The target is a CoA-binding protein from Nitrososphaerota.

Target sequence: MNYFNIFSRSKNIAVIGLSKNRTKDSYRISQYMESSGYEITPINPTADFIMNKKAFSSLLDLPKNIVKNLDIVNIFRKSEHVLPIIKECIEIKKKYDNLNTIWMQIGIQNNNANTLVSETSLNLVMNKCIMIEHKKYLDSIN

Starting nanobody, numbered sequentially along the chain: QVQLVESGGGLVQVGGSLRLSCVVSGSVFEYAIVGWYRQAPGKRREMVADILGNGRTHYAGSVKGRFTISRDNAKKTSYLQMNNVKPEDTGVYYCRLQFLGGYWGQGTQVTVSS

Predicted complex (target, then binder):
């Protein structure tokens, strides 16, 4: 099962578009993933700290000790804005090889993203909630 | 349905070694992330180490270079090798599968004596 391997083999998640507003889905879902044992790195150019963690302006601004260990990029950006982020993920994959998954949340899909990742080993997940799929994973191992 | 049993605790001298075991039943162990935690008297439970399904490991800074976490999928077991133990390592040690609001078993007591 594709998602079960993603969850069992990942630790570090960068969240693109993680809001500082605690009522937003990006915050609540990231909080869930953190409570489940994942390390969350917020990517949001408009804030210095989110969830008591230093926020970074982009994936390319991440310090080496974070980006080299990154497993998942979770995207909460509109479908028309994802392609530059996908390209950044591909560059990170080429340089460090650890990144395995790009996860676009519910309501976010872009067919050109498939074309961009087609020559890579990256998993591309579109239009899925990482929290819902993680709950299914937990149910499957209990 | 999922059960975790910790064992291997006891009294160990400062600078000594001890190996803890965590046997898991009722789970699809190959997909499980196993974490080891400890709680000293009067302190909050803290993460010590975890091991992912692919064998990647992470350690708290306080145990780096001294403790080694491992797993044996055939035996559905995780081990915590504790070397060069310090008095600060005294506490109850627990293993856990990753979940929301997970169950904490009885754990295994480790006491470091001078």
């Amino acid at each position: 099962m594709n998602y079960f391997n993603i969850f069992s083999r990942s630790k570090n998640i960068a969240v693109i578009g993680l809001s500082k507003n605690r009522t937003k889905d990006s915050y609540r879902i990231s909080q869930y993933m953190e409570s489940s044992g994942y390390e969350i790195t917020p990517i949001n150019p408009t804030a210095d700290f989110i969830m008591n963690k230093k926020a970074f302006s982009s994936l390319l601004d991440l310090p080496k000790n974070i980006v080299k260990n990154l497993d998942i990029v979770n995207i909460f950006r509109k479908s028309e804005h994802v392609l530059p982020i996908i390209k950044e993920c591909i560059e990170i994959k080429k340089k460090y090889d650890n990144l395995n998954t790009i996860w676009m949340q519910i309501g976010i899909q872009n067919n050109n993203a498939n074309t961009l990742v087609s020559e890579t080993s990256l998993n591309l997940v579109m239009n899925k909630c990482i929290m819902i799929e993680h709950k299914k994973y937990l149910d499957s191992i209990n | 349905q999922v059960q975790l049993v910790e064992s291997g605790g006891g009294l160990v001298q400062v600078g000594g070694s001890l190996r803890l075991s965590c046997v898991v039943s009722g789970s699809v162990f190959e997909y499980a992330i196993v974490g080891w935690y400890r709680q000293a008297p009067g302190k909050r439970r803290e993460m010590v180490a975890d091991i992912l399904g692919n064998g990647r490991t992470h350690y708290a800074g306080s145990v780096k270079g001294r403790f080694t976490i491992s797993r044996d999928n055939a035996k559905k077991t995780s081990y915590l090798q504790m070397n060069n133990v310090k008095p600060e390592d005294t506490g109850v040690y627990y293993c856990r599968l990753q979940f929301l609001g997970g169950y904490w078993g009885q754990g295994t007591q480790v006491t470091v004596s001078s």

All structures and binding effects here are model predictions, and experiments might show something different.

## Step 1: G53T

The binder's G53, in CDR2, makes a backbone-to-backbone hydrogen bond with target S8. With G53T, predicted binding comes out weaker than for the starting design, which remains the incumbent. The variant cannot be placed reliably on the target. Where two backbones come this close, there may be no room for a side chain.

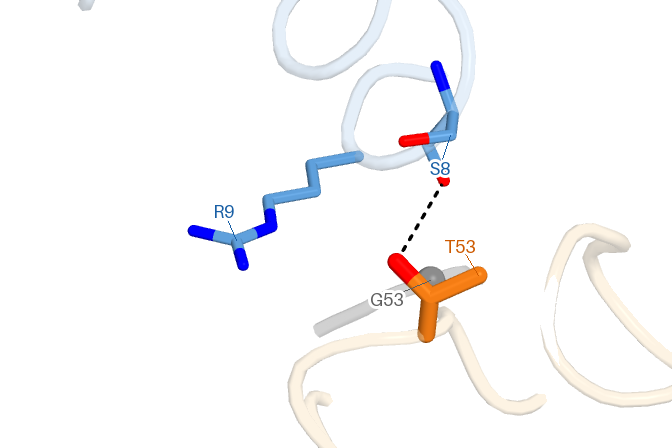
G53T beside target S8 and R9, with the old side chain in gray, the new one in orange and target residues in blue. Throughout, dashed lines are the polar contacts of just the one model drawn; some don't hold up in repeat predictions, and the text doesn't count them.

## Step 2: S27A, L52I

In the incumbent, S27 of CDR1 grazes target I141, and L52 of CDR2 rests against target R9 and S10. The predicted consequence of S27A with L52I is weakened binding, and both are dropped. No dependable pose emerges. Isoleucine branches closer to the backbone than leucine and may fit less well, though the lost serine hydroxyl could also matter.

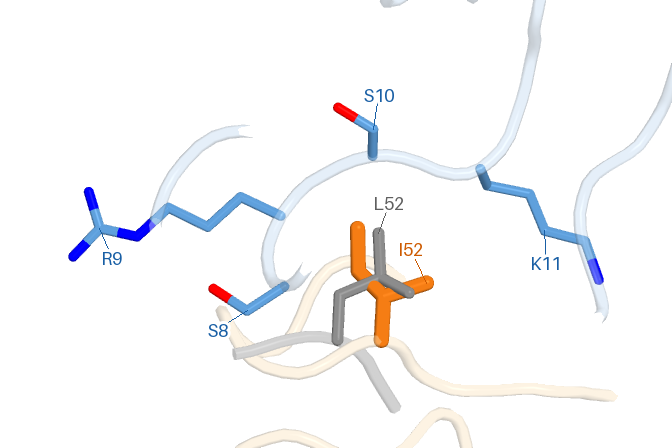
L52I beside target S8, R9, S10 and K11.

## Step 3: V28I

V28, in the binder's CDR1, lies in light contact with target S140 and I141. The short version for V28I: likely worse binding in the model, so valine stays. The binding geometry becomes uncertain, and such faint contacts do not explain why one extra carbon should hurt.

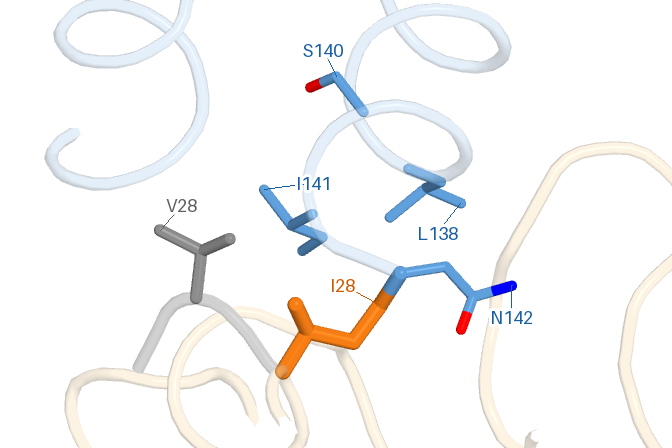
V28I beside target L138, S140, I141 and N142.

## Step 4: H58F, Q98R

The binder's H58, in CDR2, leans on target K11. Its Q98, in CDR3, sits against target S36 and hydrogen-bonds to that residue's backbone. In the H58F/Q98R variant, the predicted bond with the target is stronger than in the incumbent, and this becomes the new incumbent.

F58 keeps the K11 contact, while R98 lies against target G37 and hydrogen-bonds to its backbone. Binder F99 also gains contact with target Y137. Phenylalanine may suit the lysine's hydrocarbon stem, and arginine has a long reach, but neither mutation is tested alone. The gain comes despite R98 placing a positive charge near K11.

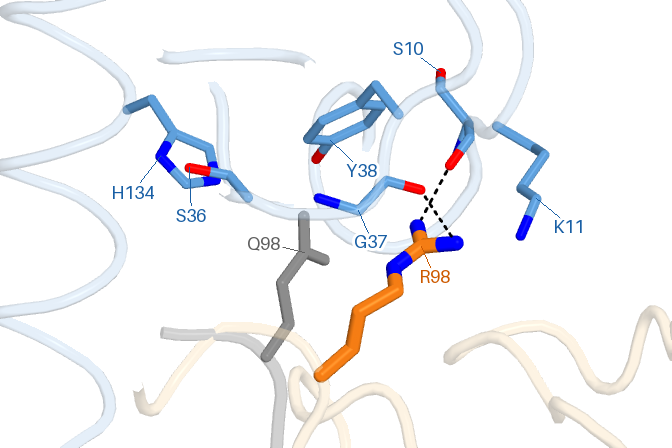
Q98R beside target S10, K11, S36, G37, Y38 and H134.

## Step 5: S27T, V28E, Y31F, F58T

In the incumbent's CDR1, S27 brushes target I141 and N142, and V28 now nestles against I141 with a hydrogen bond between their backbones. Binder Y31 contacts target F4, S8 and I141, and its backbone hydrogen-bonds to Y137. Binder F58 lies on target K11.

The form carrying S27T, V28E, Y31F and F58T is predicted to grip the target far less tightly and is discarded. Its placement is unresolved. A charge beside nonpolar I141 or the loss of the ring at binder position 58 could be costly, but the mutations cannot be separated.

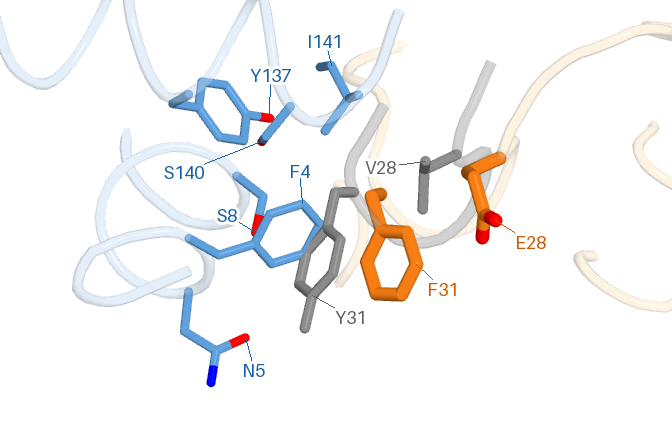
Y31F and V28E beside target F4, N5, S8, Y137, S140 and I141.

## Step 6: Y31W, F58S

These mutations replace the binder's rings that meet target F4, S8 and I141 (Y31) and target K11 (F58). The Y31W/F58S variant shows greatly reduced predicted binding, and the incumbent stands. The model finds no convincing arrangement. Tryptophan may be too broad for the tyrosine's site, and serine offers the lysine little surface.

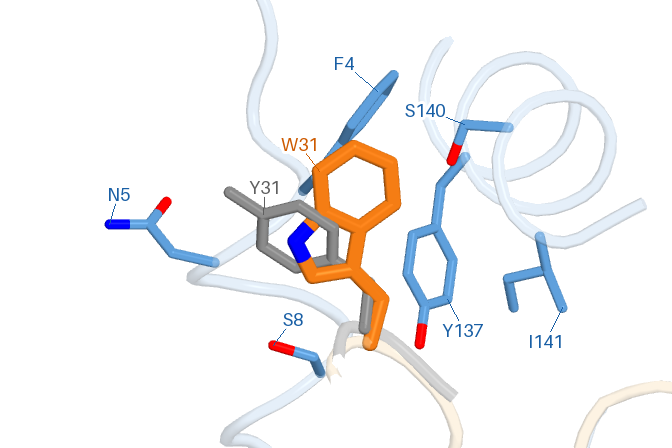
Y31W beside target F4, N5, S8, Y137, S140 and I141.

## Step 7: V28H, L52W, R98D, F99L

Binder V28 meets target I141, L52 meets R9 and S10, and R98 bonds to the G37 backbone. Binder F99 spreads across target S36, Y38, H134, Y137 and L138. With V28H, L52W, R98D and F99L, predicted binding comes out much weaker than for the incumbent, and none is kept.

There is no trustworthy pose to inspect. Aspartate might seem a good neighbor for target K11, but any benefit is hidden among the other changes, including larger side chains at binder positions 28 and 52.

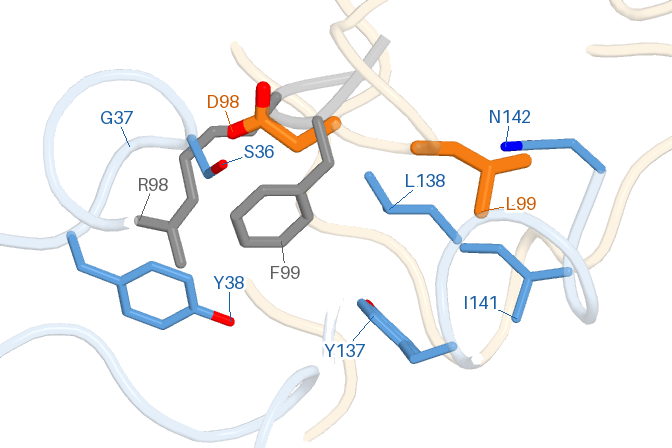
R98D and F99L laid onto the earlier design's pose, beside target S36, G37, Y38, Y137, L138, I141 and N142.

## Step 8: G26R, Y31A

Binder G26, in CDR1, only skims target I141 and N142, whereas Y31 sits against target F4, S8 and I141. The predicted consequence of G26R with Y31A is sharply weakened binding, so the pair is set aside. The complex is poorly defined. Alanine removes the ring that covers this largely nonpolar patch, a plausible cause, although arginine may contribute.

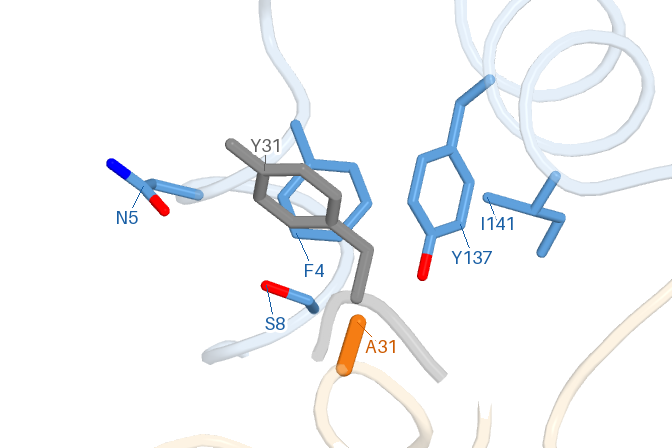
Y31A beside target F4, N5, S8, Y137 and I141.

## Step 9: G26E, S27Y, L52V, L97R

The binder's G26 and S27 graze target I141 and N142, its CDR3 residue L97 grazes N142, and its L52 rests on R9 and S10. The short version for G26E, S27Y, L52V and L97R: likely much worse binding in the model, with no change of incumbent. No clear pose is found. Valine may fall short of the leucine's contacts, while the other mutations may crowd the end of the target chain.

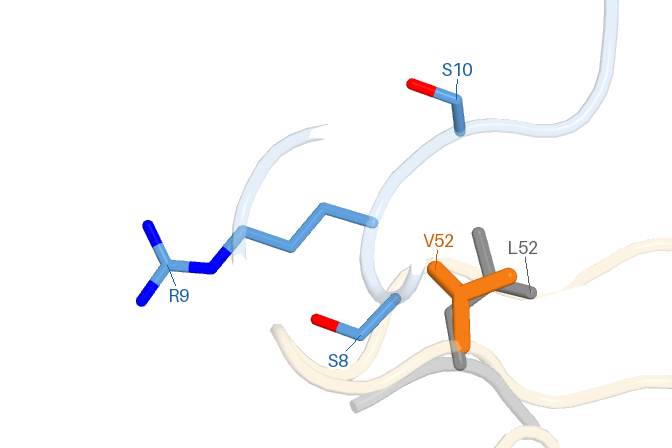
L52V beside target S8, R9 and S10.

## Step 10: Y31T

This step changes only binder Y31, the neighbor of target F4, S8, Y137 and I141. In the Y31T variant, the predicted bond with the target is far weaker than in the incumbent, so tyrosine is retained. The model loses confidence in the pose. Here the loss belongs to position 31 alone. Threonine still has a hydroxyl, which suggests that the tyrosine's shape and reach matter.

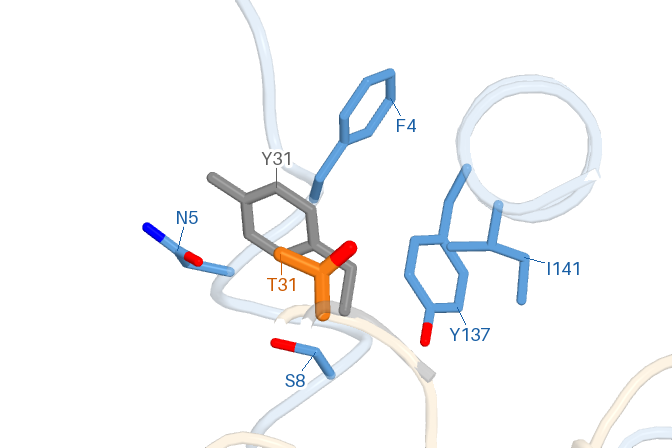
Y31T beside target F4, N5, S8, Y137 and I141.

## Step 11: Y31P, G53A

Both binder residues form hydrogen bonds through their backbones, Y31 with target Y137 and G53 with target S8. The Y31P/G53A form is expected to grip the target much less tightly and is not carried forward. Its position on the target is uncertain. Proline removes the aromatic ring and constrains the loop, and even alanine's methyl group may obstruct the approach to S8.

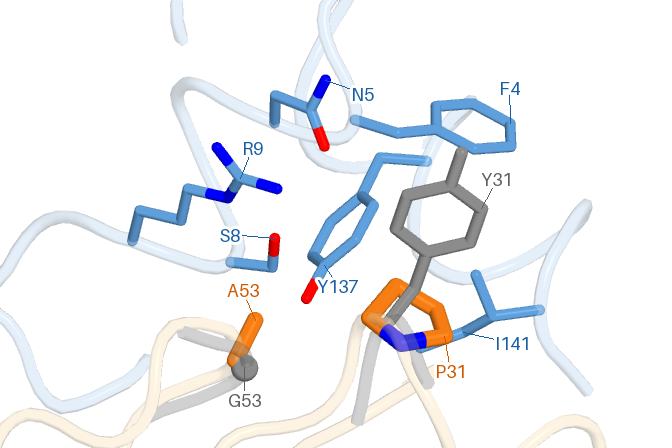
Y31P and G53A laid onto the earlier design's pose, beside target F4, N5, S8, R9, Y137 and I141.

## Step 12: G26N, S27R, L52F, G53A

Binder G26 and S27 sit at the fringe of target I141 and N142, while L52 and G53 follow the target from S8 to S10. The variant with G26N, S27R, L52F and G53A shows strongly reduced predicted binding, and the incumbent holds. It yields no reliable complex. Every mutation adds bulk, so crowding is plausible, but its location is unknown.

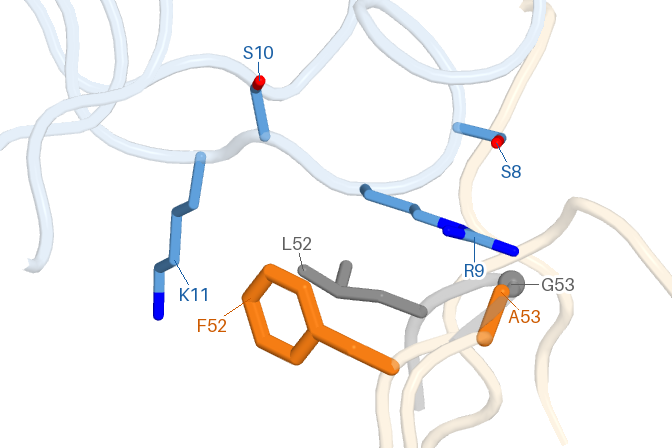
L52F and G53A beside target S8, R9, S10 and K11.

## Step 13: L100I

Binder L100, in CDR3, touches target Y32 in the starting design but lies against N142 in the incumbent. With L100I, predicted binding comes out stronger, and the variant takes over as incumbent.

I100 settles against target Y32 and S35. Binder F99 trades its contact with target Y137 for N142, and binder S27 gains a hydrogen bond to N142. The isomers differ in shape, so the gain probably reflects a reseating of CDR3, with effects reaching CDR1.

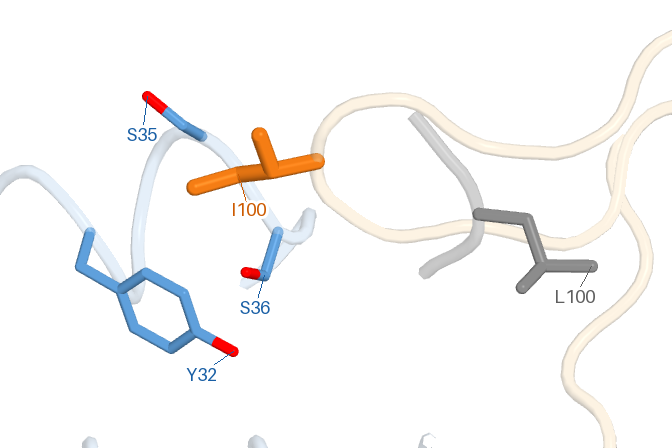
L100I with the old binder laid onto the new pose, beside target Y32, S35 and S36.

## Step 14: R98H, F99T, I100Q, Y103M

All four mutations fall in CDR3. Binder R98 bonds to the target's G37 backbone near the like-charged K11, F99 contacts L138 and N142, I100 contacts Y32 and S35, and Y103 contacts N142. The predicted consequence of R98H, F99T, I100Q and Y103M is greatly strengthened binding, and all four enter the incumbent.

H98 lies against target S36 and G37, T99 keeps L138, Q100 keeps Y32, and M103 only brushes N142. The binder's R96 and the backbone of its G101 now hydrogen-bond to the backbone of target S35, and its L52 extends to K11. Relief of charge repulsion and a closer fit against S35 may both help, but no single mutation can be credited.

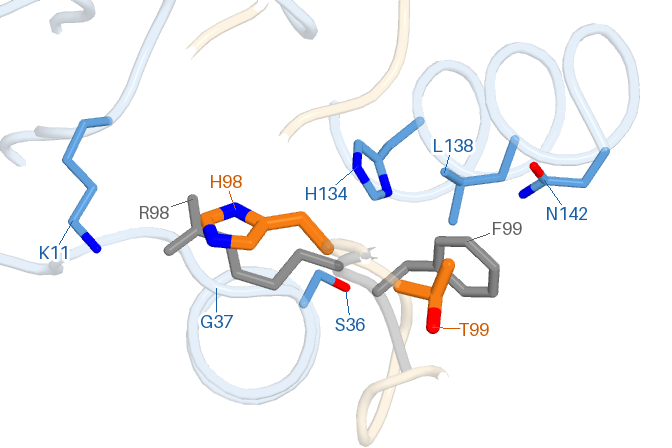
R98H and F99T beside target K11, S36, G37, H134, L138 and N142.

## Step 15: G53S, N54D, L97I, G101L

The binder's G53 and G101 pair backbone to backbone with target S8 and S35, respectively. Its N54 rests on target R9, and its L97 skims N142. The short version for G53S, N54D, L97I and G101L: likely far worse binding in the model, so the set is rejected. The pose is indeterminate. Aspartate could in principle attract R9, but side chains on the glycines may disrupt the close backbone contacts.

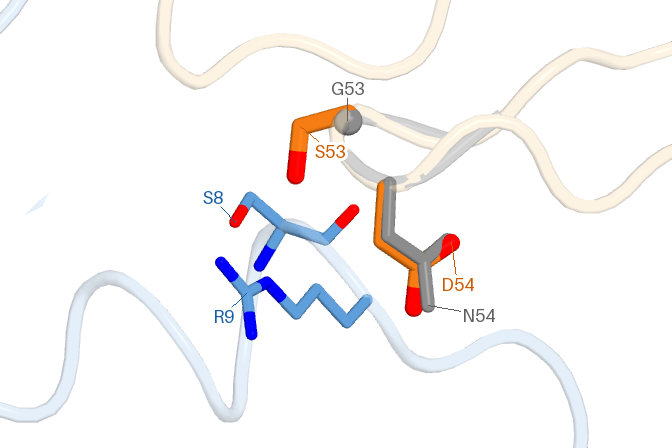
N54D and G53S laid onto the earlier design's pose, beside target S8 and R9.

## Step 16: S27L, Y31H

Binder S27 now hydrogen-bonds to target N142 and the I141 backbone. Binder Y31 still contacts target F4, S8 and I141, with a backbone hydrogen bond to Y137. In the S27L/Y31H variant, the predicted bond with the target is much weaker than in the incumbent, which stays.

L27 loses the serine's hydrogen bonds and merely grazes I141 and N142. H31 keeps F4 and the bond to Y137 but loses S8 and I141. Binder V2 also parts from target N142, and L52 from K11. The missing serine hydroxyl and the smaller ring plausibly both loosen the fit.

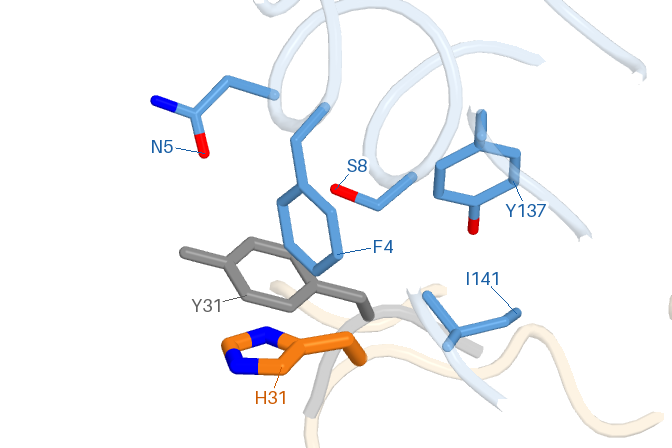
Y31H beside target F4, N5, S8, Y137 and I141.

## Step 17: L52F, F58Y

Binder L52 lies along target R9, S10 and K11, and binder F58 also meets K11. The L52F/F58Y form is predicted to grip the target far less tightly, and neither mutation is adopted. The model cannot settle on a pose. Both side chains grow and may crowd K11. Every variant replacing L52 has fared worse, though each carries other mutations too.

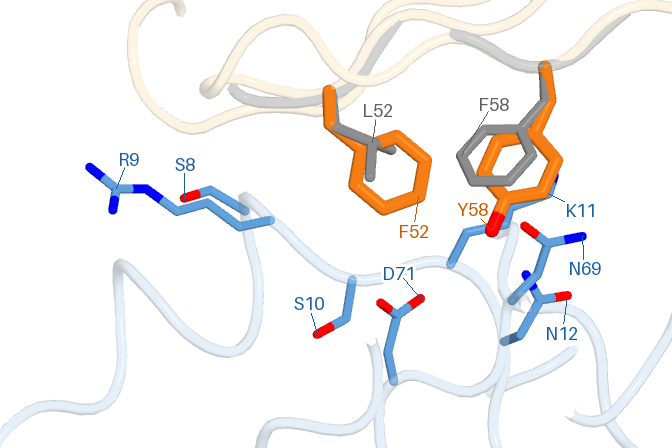
L52F and F58Y laid onto the earlier design's pose, beside target S8, R9, S10, K11, N12, N69 and D71.

## Final design

The best design is the one from step 14, with far better predicted binding than the start and a confidently modelled interface. It carries H58F, Q98H, F99T, L100Q and Y103M.

Final sequence: QVQLVESGGGLVQVGGSLRLSCVVSGSVFEYAIVGWYRQAPGKRREMVADILGNGRTFYAGSVKGRFTISRDNAKKTSYLQMNNVKPEDTGVYYCRLHTQGGMWGQGTQVTVSS

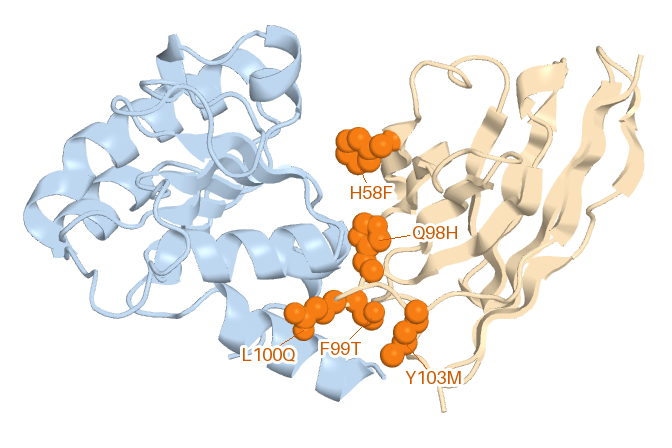
The whole final complex, with the target in pale blue, the binder in pale orange and side chains that differ from the start as orange spheres.

## What this target wants

In CDR1, the predictions favor tyrosine at binder position 31, covering target F4, S8 and I141. They also favor valine at 28 against I141, and serine at 27 to hydrogen-bond with I141 and N142. The evidence is firmest for Y31 and V28, where single mutations lower predicted binding.

In CDR2, they favor glycine at 53 against the target's S8 backbone, with leucine at 52 and phenylalanine at 58 alongside K11. Binder D50 and R56 form salt bridges with target K11 and D71, though neither is tested by mutation.

CDR3 appears the most adaptable. The favored combination puts histidine at 98 against target S36 and G37, threonine at 99 against L138, glutamine at 100 against Y32, and methionine at 103 on the periphery, while R96 and G101 bond to the S35 backbone. These residues are supported as a group.

The predictions argue against replacing Y31, even with another aromatic residue, giving G53 a side chain, or enlarging V28. More tentatively, since the mutations come in combinations, they disfavor adding bulk at 26, 27 and 101, reshaping L52, and swapping F58 for a small polar residue.